The target is the phage gp6-like head-tail connector protein.

Target sequence: MEETKQFHPLLAVFKERMKIFHDAEDGNLSRMLTSSEKAILDLTGAFDLSDSRTEELVLERARYLYNDQVEFFFTNFQGELLELSLQNHPIGGKEC

Starting nanobody, numbered sequentially along the chain: QVQLQESGGGLVQAGGSLRLSCAASGNIDGIYAAGWYRQAPGKEREFVAGIFIGQPPFYADSVKGRFTISRDNAKNTVYLQMNSLKPEDTAVYYCAVVVPLDSSGTRFGAYWGQGTQVTVSS

Here is the predicted structure of the unmutated complex.
Amino acid sequence: MEETKQFHPLLAVFKERMKIFHDAEDGNLSRMLTSSEKAILDLTGAFDLSDSRTEELVLERARYLYNDQVEFFFTNFQGELLELSLQNHPIGGKEC
Amino acid sequence: QVQLQESGGGLVQAGGSLRLSCAASGNIDGIYAAGWYRQAPGKEREFVAGIFIGQPPFYADSVKGRFTISRDNAKNTVYLQMNSLKPEDTAVYYCAVVVPLDSSGTRFGAYWGQGTQVTVSS
Repeated sequence: MEETKQFHPLLAVFKERMKIFHDAEDGNLSRMLTSSEKAILDLTGAFDLSDSRTEELVLERARYLYNDQVEFFFTNFQGELLELSLQNHPIGGKEC
Repeated sequence: QVQLQESGGGLVQAGGSLRLSCAASGNIDGIYAAGWYRQAPGKEREFVAGIFIGQPPFYADSVKGRFTISRDNAKNTVYLQMNSLKPEDTAVYYCAVVVPLDSSGTRFGAYWGQGTQVTVSS
């Protein structure tokens, strides 16, 4: 039973993208990734991050959040968000 | 359970205008996001226009300046005003909406209409 800090699975990838080479912010970065994952999964209806498009949106939202720019995230990604949301959520129950 | 009904399609000459409507029925408290898509015979479905609540609308490059998406949340209805129509705009047009699934404001569902034919003759 391990009740150590469990960081978001994307933490290492995110730190590499942001060129963060220290561990001092890991807790905060992990919370940003967790918050971003929830926001993206809730909106797009994705089940998990296995689709690379969904994963990329999580990483991008976390980057905007890290830079105090999250209010601009939706403007810049609204087309992708709409497409994924419509693709992953229930459609009218027919394969047409 | 949300159902969408598109209307306003039909046959029009090039240069003409049509206004598509997409009325959402069911117990919903507004539309968080909406989009119009189209599919011509033998082609993939393509994005036309979209709008999220509280944000400016956005468009495919092929329709910018000619088409306008809007919504009336009091009527749970989304519109697509199509001006300066071209034969290339001929397609079945589908509306789609994203609505809240519960009162939490964090869960959403997507619903699609059955489509309406738009035919633009030269």

All structures and binding effects here are computed predictions, not measurements.

## Variant 1

Problem: Quick check on T106K/A110L in CDR3: gain, loss, or wash?

Solution: A predicted loss. In the starting binder, Thr106 has no steady contact, while Ala110 nestles against target Leu86 and His89. The variant cannot be placed reliably; leucine may crowd that spot.

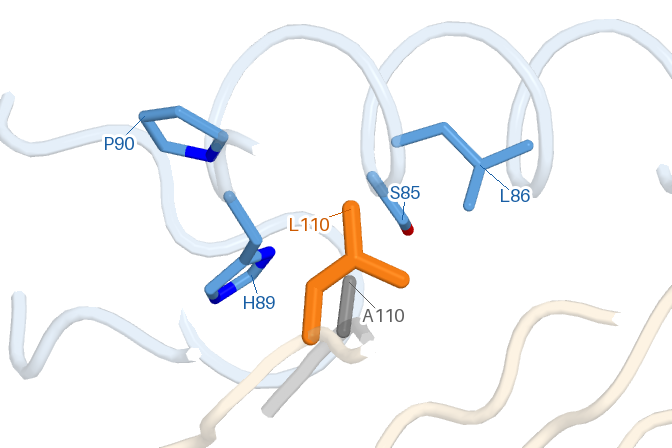
A110L near target Leu86 and His89, with the old side chain gray, the new one orange and target residues blue. Here and below, any dashes link polar atoms that lie close in one sampled model; the text counts only contacts that most of the models share.

## Variant 2

Problem: Is the CDR3 variant V98F/A110V going to bind worse?

Solution: Yes, worse, by prediction. Binder Val98 and Ala110 both touch target Leu86. Enlarging both may overfill the space, though the new pose is too uncertain to tell.

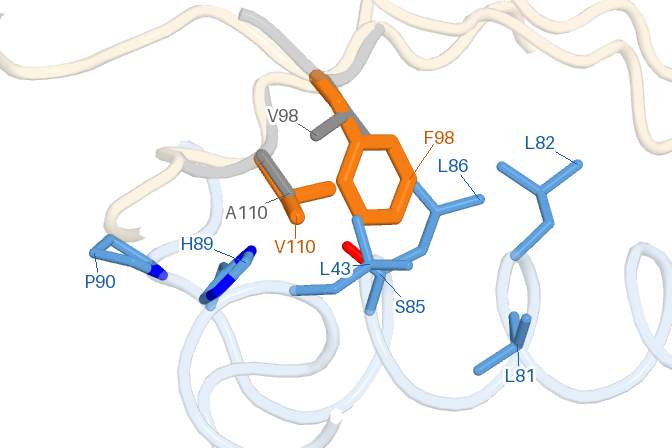
V98F/A110V overlaid on the earlier pose, near target Leu86 and His89.

## Variant 3

Problem: Predict the consequence of T106Y/F108Y, in CDR3, for target engagement.

Solution: Probably no change. Binder Phe108 rests on target His89, and tyrosine keeps an aromatic ring, but neither new residue's contacts can be trusted. The starting design stays.

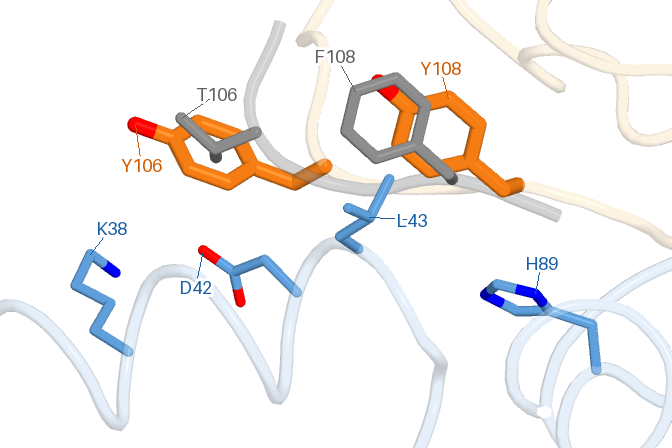
T106Y/F108Y near target Asp42 and His89.

## Variant 4

Problem: Is G109A in CDR3 bad news for binding?

Solution: No, the prediction is neutral. Binder Gly109 grazes target His89, and alanine also brushes Pro90. Binder Ala110 gains a backbone hydrogen bond with Pro90, without evident benefit. The edit is not kept.

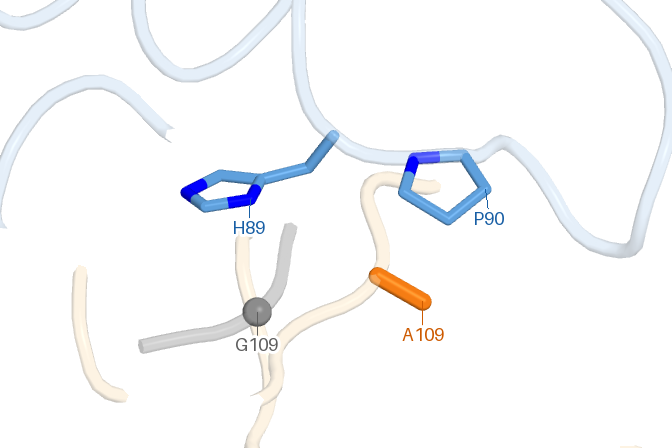
G109A beside target His89 and Pro90.

## Variant 5

Problem: Would Y32H/G35I/F52S/F108Y, spanning all three CDRs, be a step backward?

Solution: Yes, predicted binding worsens. Originally, binder Tyr32 covers target Leu43, Gly35 skims Leu82, and Phe52 lies against Gln78, Leu81 and Leu82. No dependable pose emerges. Lost hydrophobic cover is a plausible cause, but no edit is isolated.

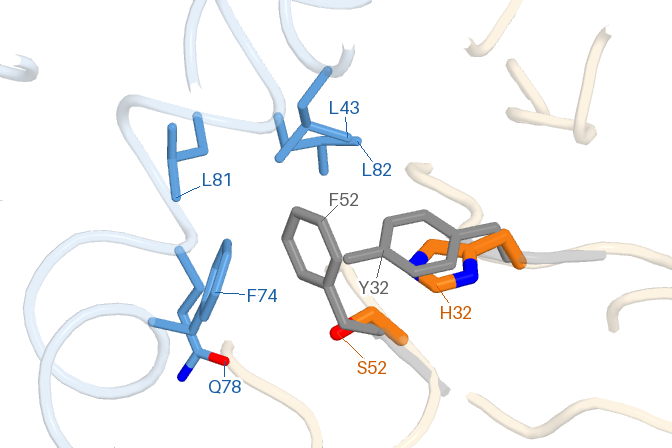
Y32H and F52S overlaid on the earlier pose, near target Leu43, Leu81 and Leu82.

## Variant 6

Problem: Does F52Y/G109L outperform the best design so far?

Solution: No, computed performance is on par. In CDR2, Tyr52 trades target Gln78 and Leu81 for Phe74, still touching Leu82 and now hydrogen-bonding to its backbone. In CDR3, Leu109 reaches target Pro90 and Gly92. Gains and losses may cancel, and neither edit is kept.

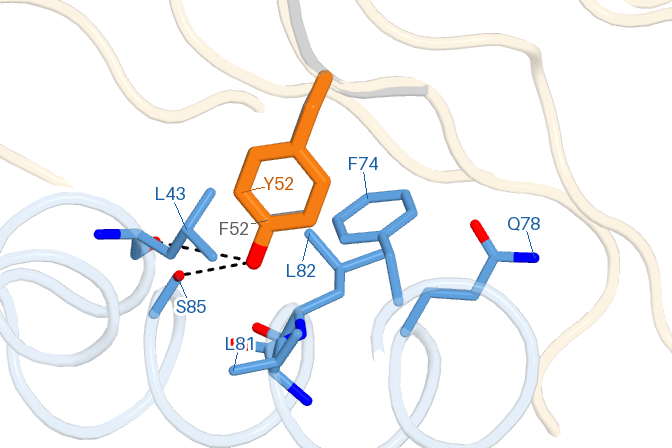
F52Y near target Phe74 and Leu82, with the old binder overlaid on the new pose.

## Variant 7

Problem: Y32E/A34K/G50D/F58H, in CDR1 and CDR2: gain, loss, or wash?

Solution: A computed loss. Binder Ala34 and Gly50 lie at the edge of target Leu82, while Phe58 covers Gln78, Gly79 and Leu82. The new placement is uncertain, but charges probably suit the greasy surface around Leu43 and Leu82 poorly.

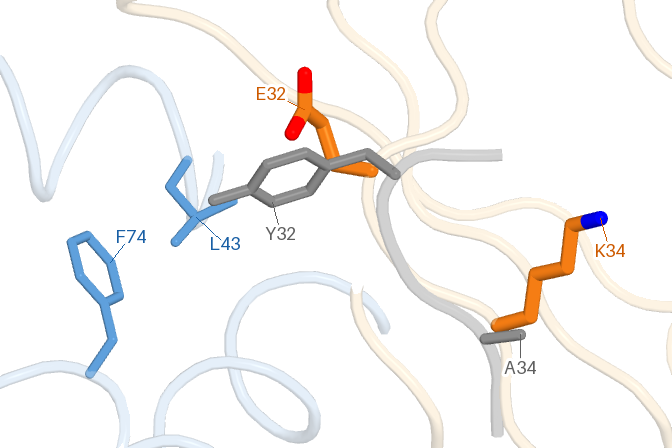
Y32E and A34K overlaid on the earlier pose, near target Leu43 and Phe74.

## Variant 8

Problem: Is the CDR2 variant F52W going to bind worse?

Solution: No, it is predicted to bind better. Tryptophan keeps target Leu81 and Leu82, adds Leu43 and Phe74, and hydrogen-bonds to the Gln78 backbone. Its broad ring and NH donor seem to suit this helical patch, combining hydrophobic coverage with a polar anchor. This becomes the best design so far.

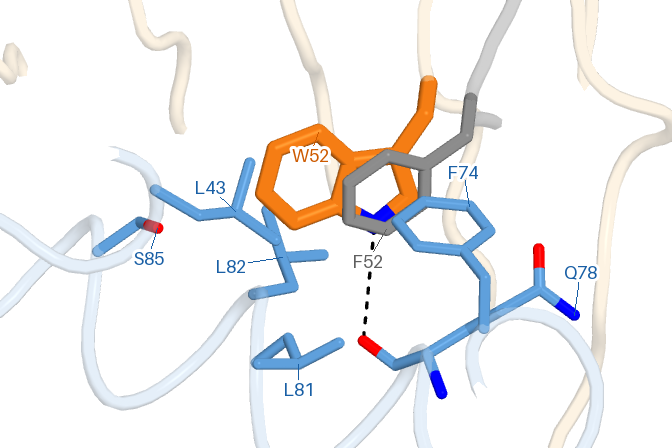
F52W among target Leu43, Phe74, Gln78, Leu81 and Leu82.

## Variant 9

Problem: Predict the consequence of G35D/F58V/P100V/A110V, across the three CDRs.

Solution: Probably much weaker engagement. Binder Pro100 has no steady contact to lose, but the other edits put a charge near target Leu82, remove a ring covering it, and add bulk beside Leu86. Without a reliable pose, any could be responsible.

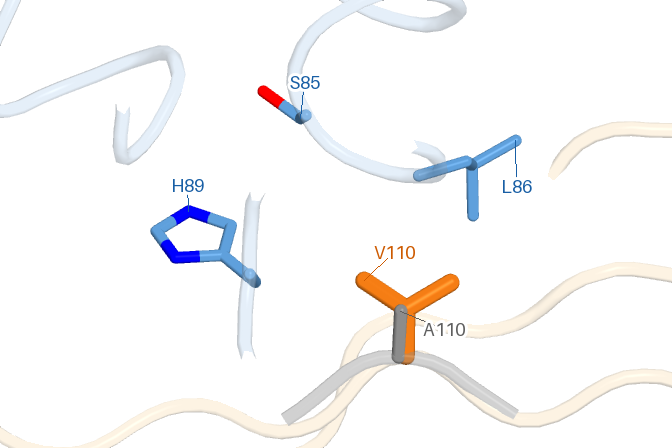
A110V overlaid on the earlier pose, near target Ser85, Leu86 and His89.

## Variant 10

Problem: Is G35S/A110L, in CDR1 and CDR3, bad news?

Solution: Yes, predicted binding suffers. Binder Ser35, like glycine, only skims target Leu82. Leu110 gives up target Leu86 and the Pro90 backbone bond, meeting Leu43, Leu82 and Ser85 in a different pose. Leucine may not fit the original arrangement.

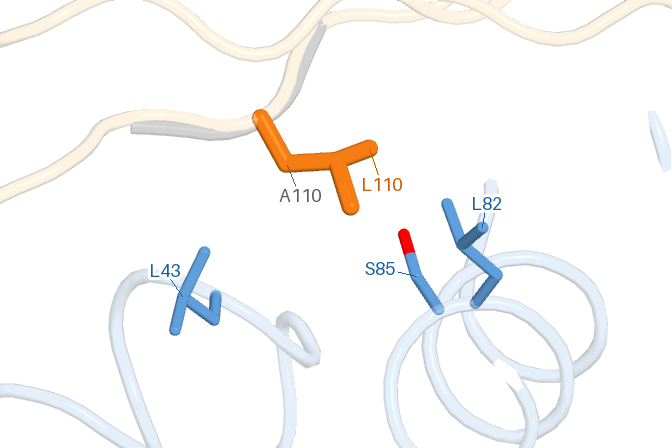
A110L near target Leu43, Leu82 and Ser85, with the old binder overlaid on the new pose.

## Variant 11

Problem: Would F58Q in CDR2 be a step backward?

Solution: Yes, modelled binding worsens. Phenylalanine lies across target Gln78, Gly79 and Leu82, whereas glutamine holds no lasting contact and the pose changes. A flat, nonpolar ring seems suited to the surface that Gly79 leaves open.

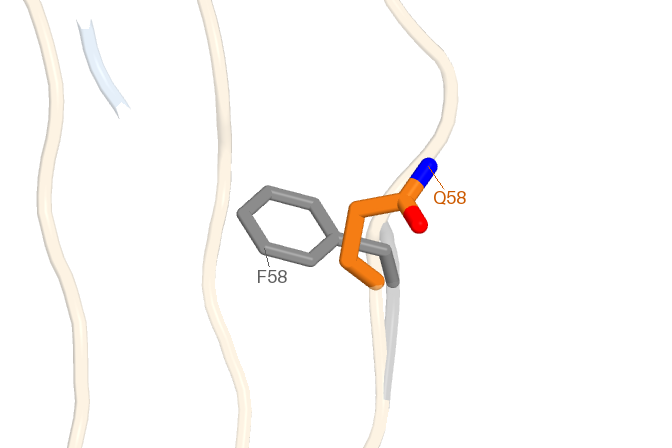
F58Q, with the old binder overlaid on the new pose and no target residue close enough to draw.

## Variant 12

Problem: Does the CDR3 variant V98P/G109Q outperform the best design so far?

Solution: No, it is expected to underperform. Binder Pro98 adds target Leu82 and Ser85 to Leu86, and Gln109 reaches Ile91. However, the pose shifts: binder Trp52 loses target Leu43, and Phe108 swaps His89 for Thr44. That rearrangement may outweigh the additions.

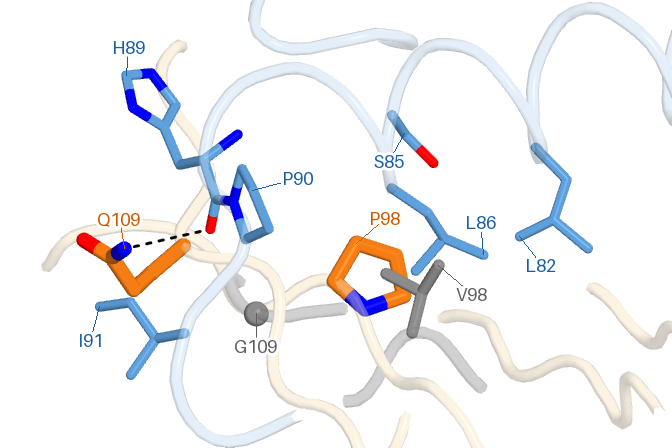
V98P/G109Q near target Leu82, Ser85, Leu86 and Ile91.

## Variant 13

Problem: D29Y/Q55R/F108R/G109A, across the three CDRs: gain, loss, or wash?

Solution: A large predicted gain. Binder Arg108 keeps phenylalanine's contact with target His89 and adds hydrogen bonds to His89 and the Asp42 backbone. Arg55 touches target Phe74 as glutamine did, Ala109 additionally grazes Gly93, and position 29 still has no steady partner. Binder Trp52 loses target Leu43. Arginine's reach and donors at 108 offer a plausible explanation, though this variant cannot assign credit. All four edits carry forward.

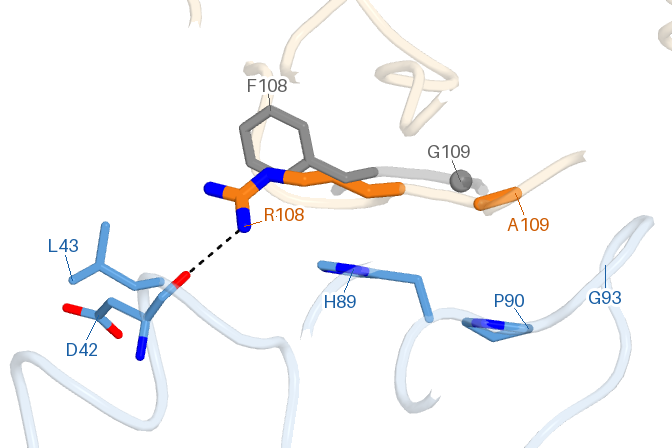
F108R and G109A near target Asp42, His89, Pro90 and Gly93.

## Variant 14

Problem: Is W52V/F58N/R108A/A109Q, in CDR2 and CDR3, going to bind worse?

Solution: Yes, far worse in the prediction. The edits remove both rings covering target Leu82 and the side chains bonding to Gln78, Asp42 and His89, while enlarging a peripheral residue. The binder finds no convincing pose, perhaps because several anchors vanish together.

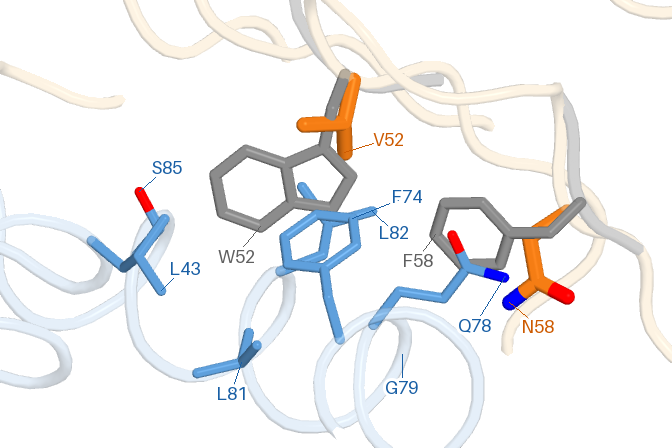
W52V and F58N overlaid on the earlier pose, near target Phe74, Gln78 and Leu82.

## Variant 15

Problem: Predict the consequence of G35M/V97L, in CDR1 and CDR3.

Solution: Probably much weaker engagement. Binder Met35 presses on target Leu82 and Leu86, where glycine hardly reached Leu82. Leu97, like valine, only brushes Leu86. These contacts do not explain the drop, although crowding is possible.

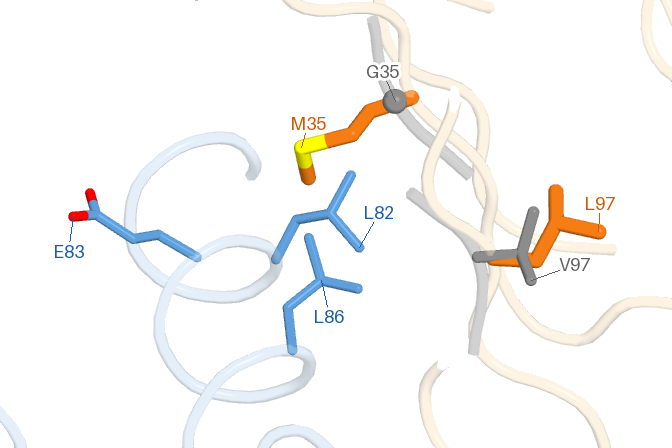
G35M/V97L near target Leu82, Glu83 and Leu86.

## Variant 16

Problem: Is P57G/Y111R bad news for binding?

Solution: No, good news: predicted binding rises. Position 57 in CDR2 has no steady contact either way. In CDR3, Tyr111 touches target Gly92, whereas arginine lies against Ile91. So small a change leaves the gain unexplained. Both edits join the best design so far.

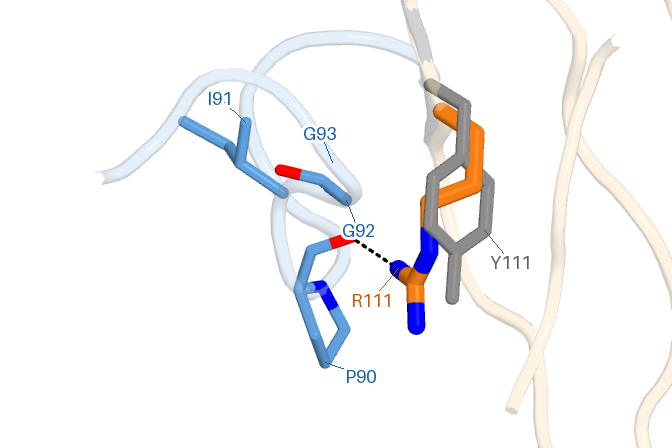
Y111R near target Ile91 and Gly92.

## Variant 17

Problem: Would R108Y in CDR3 be a step backward?

Solution: Yes, computed binding worsens. Tyrosine still touches target His89 but lacks arginine's bond to the Asp42 backbone. Binder Tyr32 also loses its bond to the target Leu43 backbone, and a new salt bridge from binder Arg45 to target Glu83 apparently cannot compensate. This suggests arginine offers more than packing, so it stays.

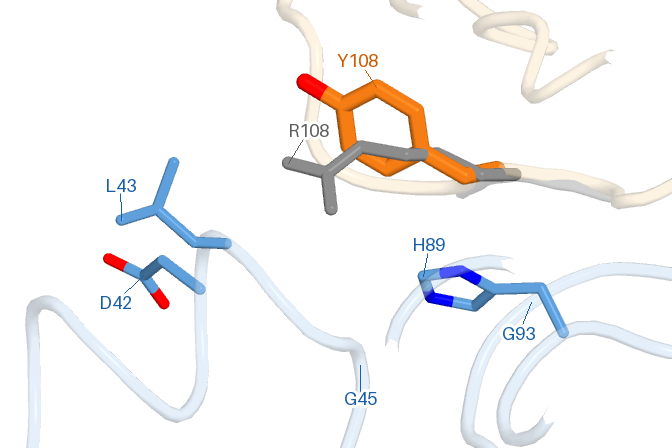
R108Y near target Asp42, Leu43 and His89.

## Variant 18

Problem: Does A110L alone, in CDR3, outperform the best design so far?

Solution: No, it is predicted to underperform badly. Leucine keeps target Leu86 and adds Gln87, but loses His89 and alanine's backbone bond with Gly92. Binder Val98 also leaves Leu86, although Arg111 gains a salt bridge with target Glu95. The extra bulk probably displaces CDR3, consistent with every earlier enlargement here.

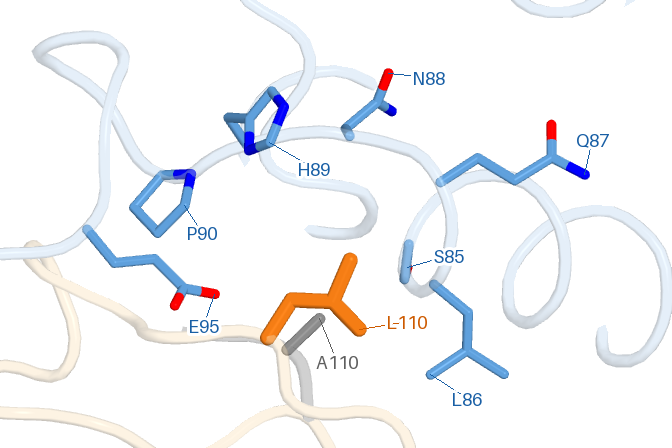
A110L near target Leu86, Gln87 and His89.

## What this target wants

The best design overall is variant 16, carrying D29Y/F52W/Q55R/P57G/F108R/G109A/Y111R. It is predicted to bind far better than the start, with a confidently modelled interface.

Final sequence: QVQLQESGGGLVQAGGSLRLSCAASGNIYGIYAAGWYRQAPGKEREFVAGIWIGRPGFYADSVKGRFTISRDNAKNTVYLQMNSLKPEDTAVYYCAVVVPLDSSGTRRAARWGQGTQVTVSS

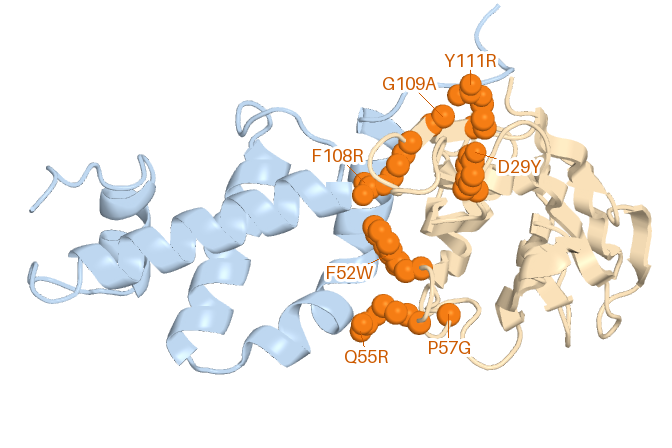
The final complex, with the target pale blue, the binder pale orange and changed side chains as orange spheres.

The predictions favor broad aromatic cover on the target helix: binder Trp52 over Phe74, Leu81 and Leu82, bonded to the Gln78 backbone, and Phe58 over Gln78, Gly79 and Leu82. Target Leu86 sits among binder Tyr37, Ala96, Val98, Ala110 and Trp112, where small alanine suits position 110 and lets its backbone bond with target Gly92.

At the rim, they favor hydrogen-bond donors that reach the target backbone: binder Arg108 to Asp42 and Tyr32 to Leu43. Binder Arg55 and Arg111 touch target Phe74 and Ile91, though their individual value is untested.

The predictions argue against enlarging binder position 110, removing the rings at 52 or 58, and losing Arg108. Replacing Gly35 or placing charges near target Leu82 also looks unfavorable, though those edits only appear in combinations.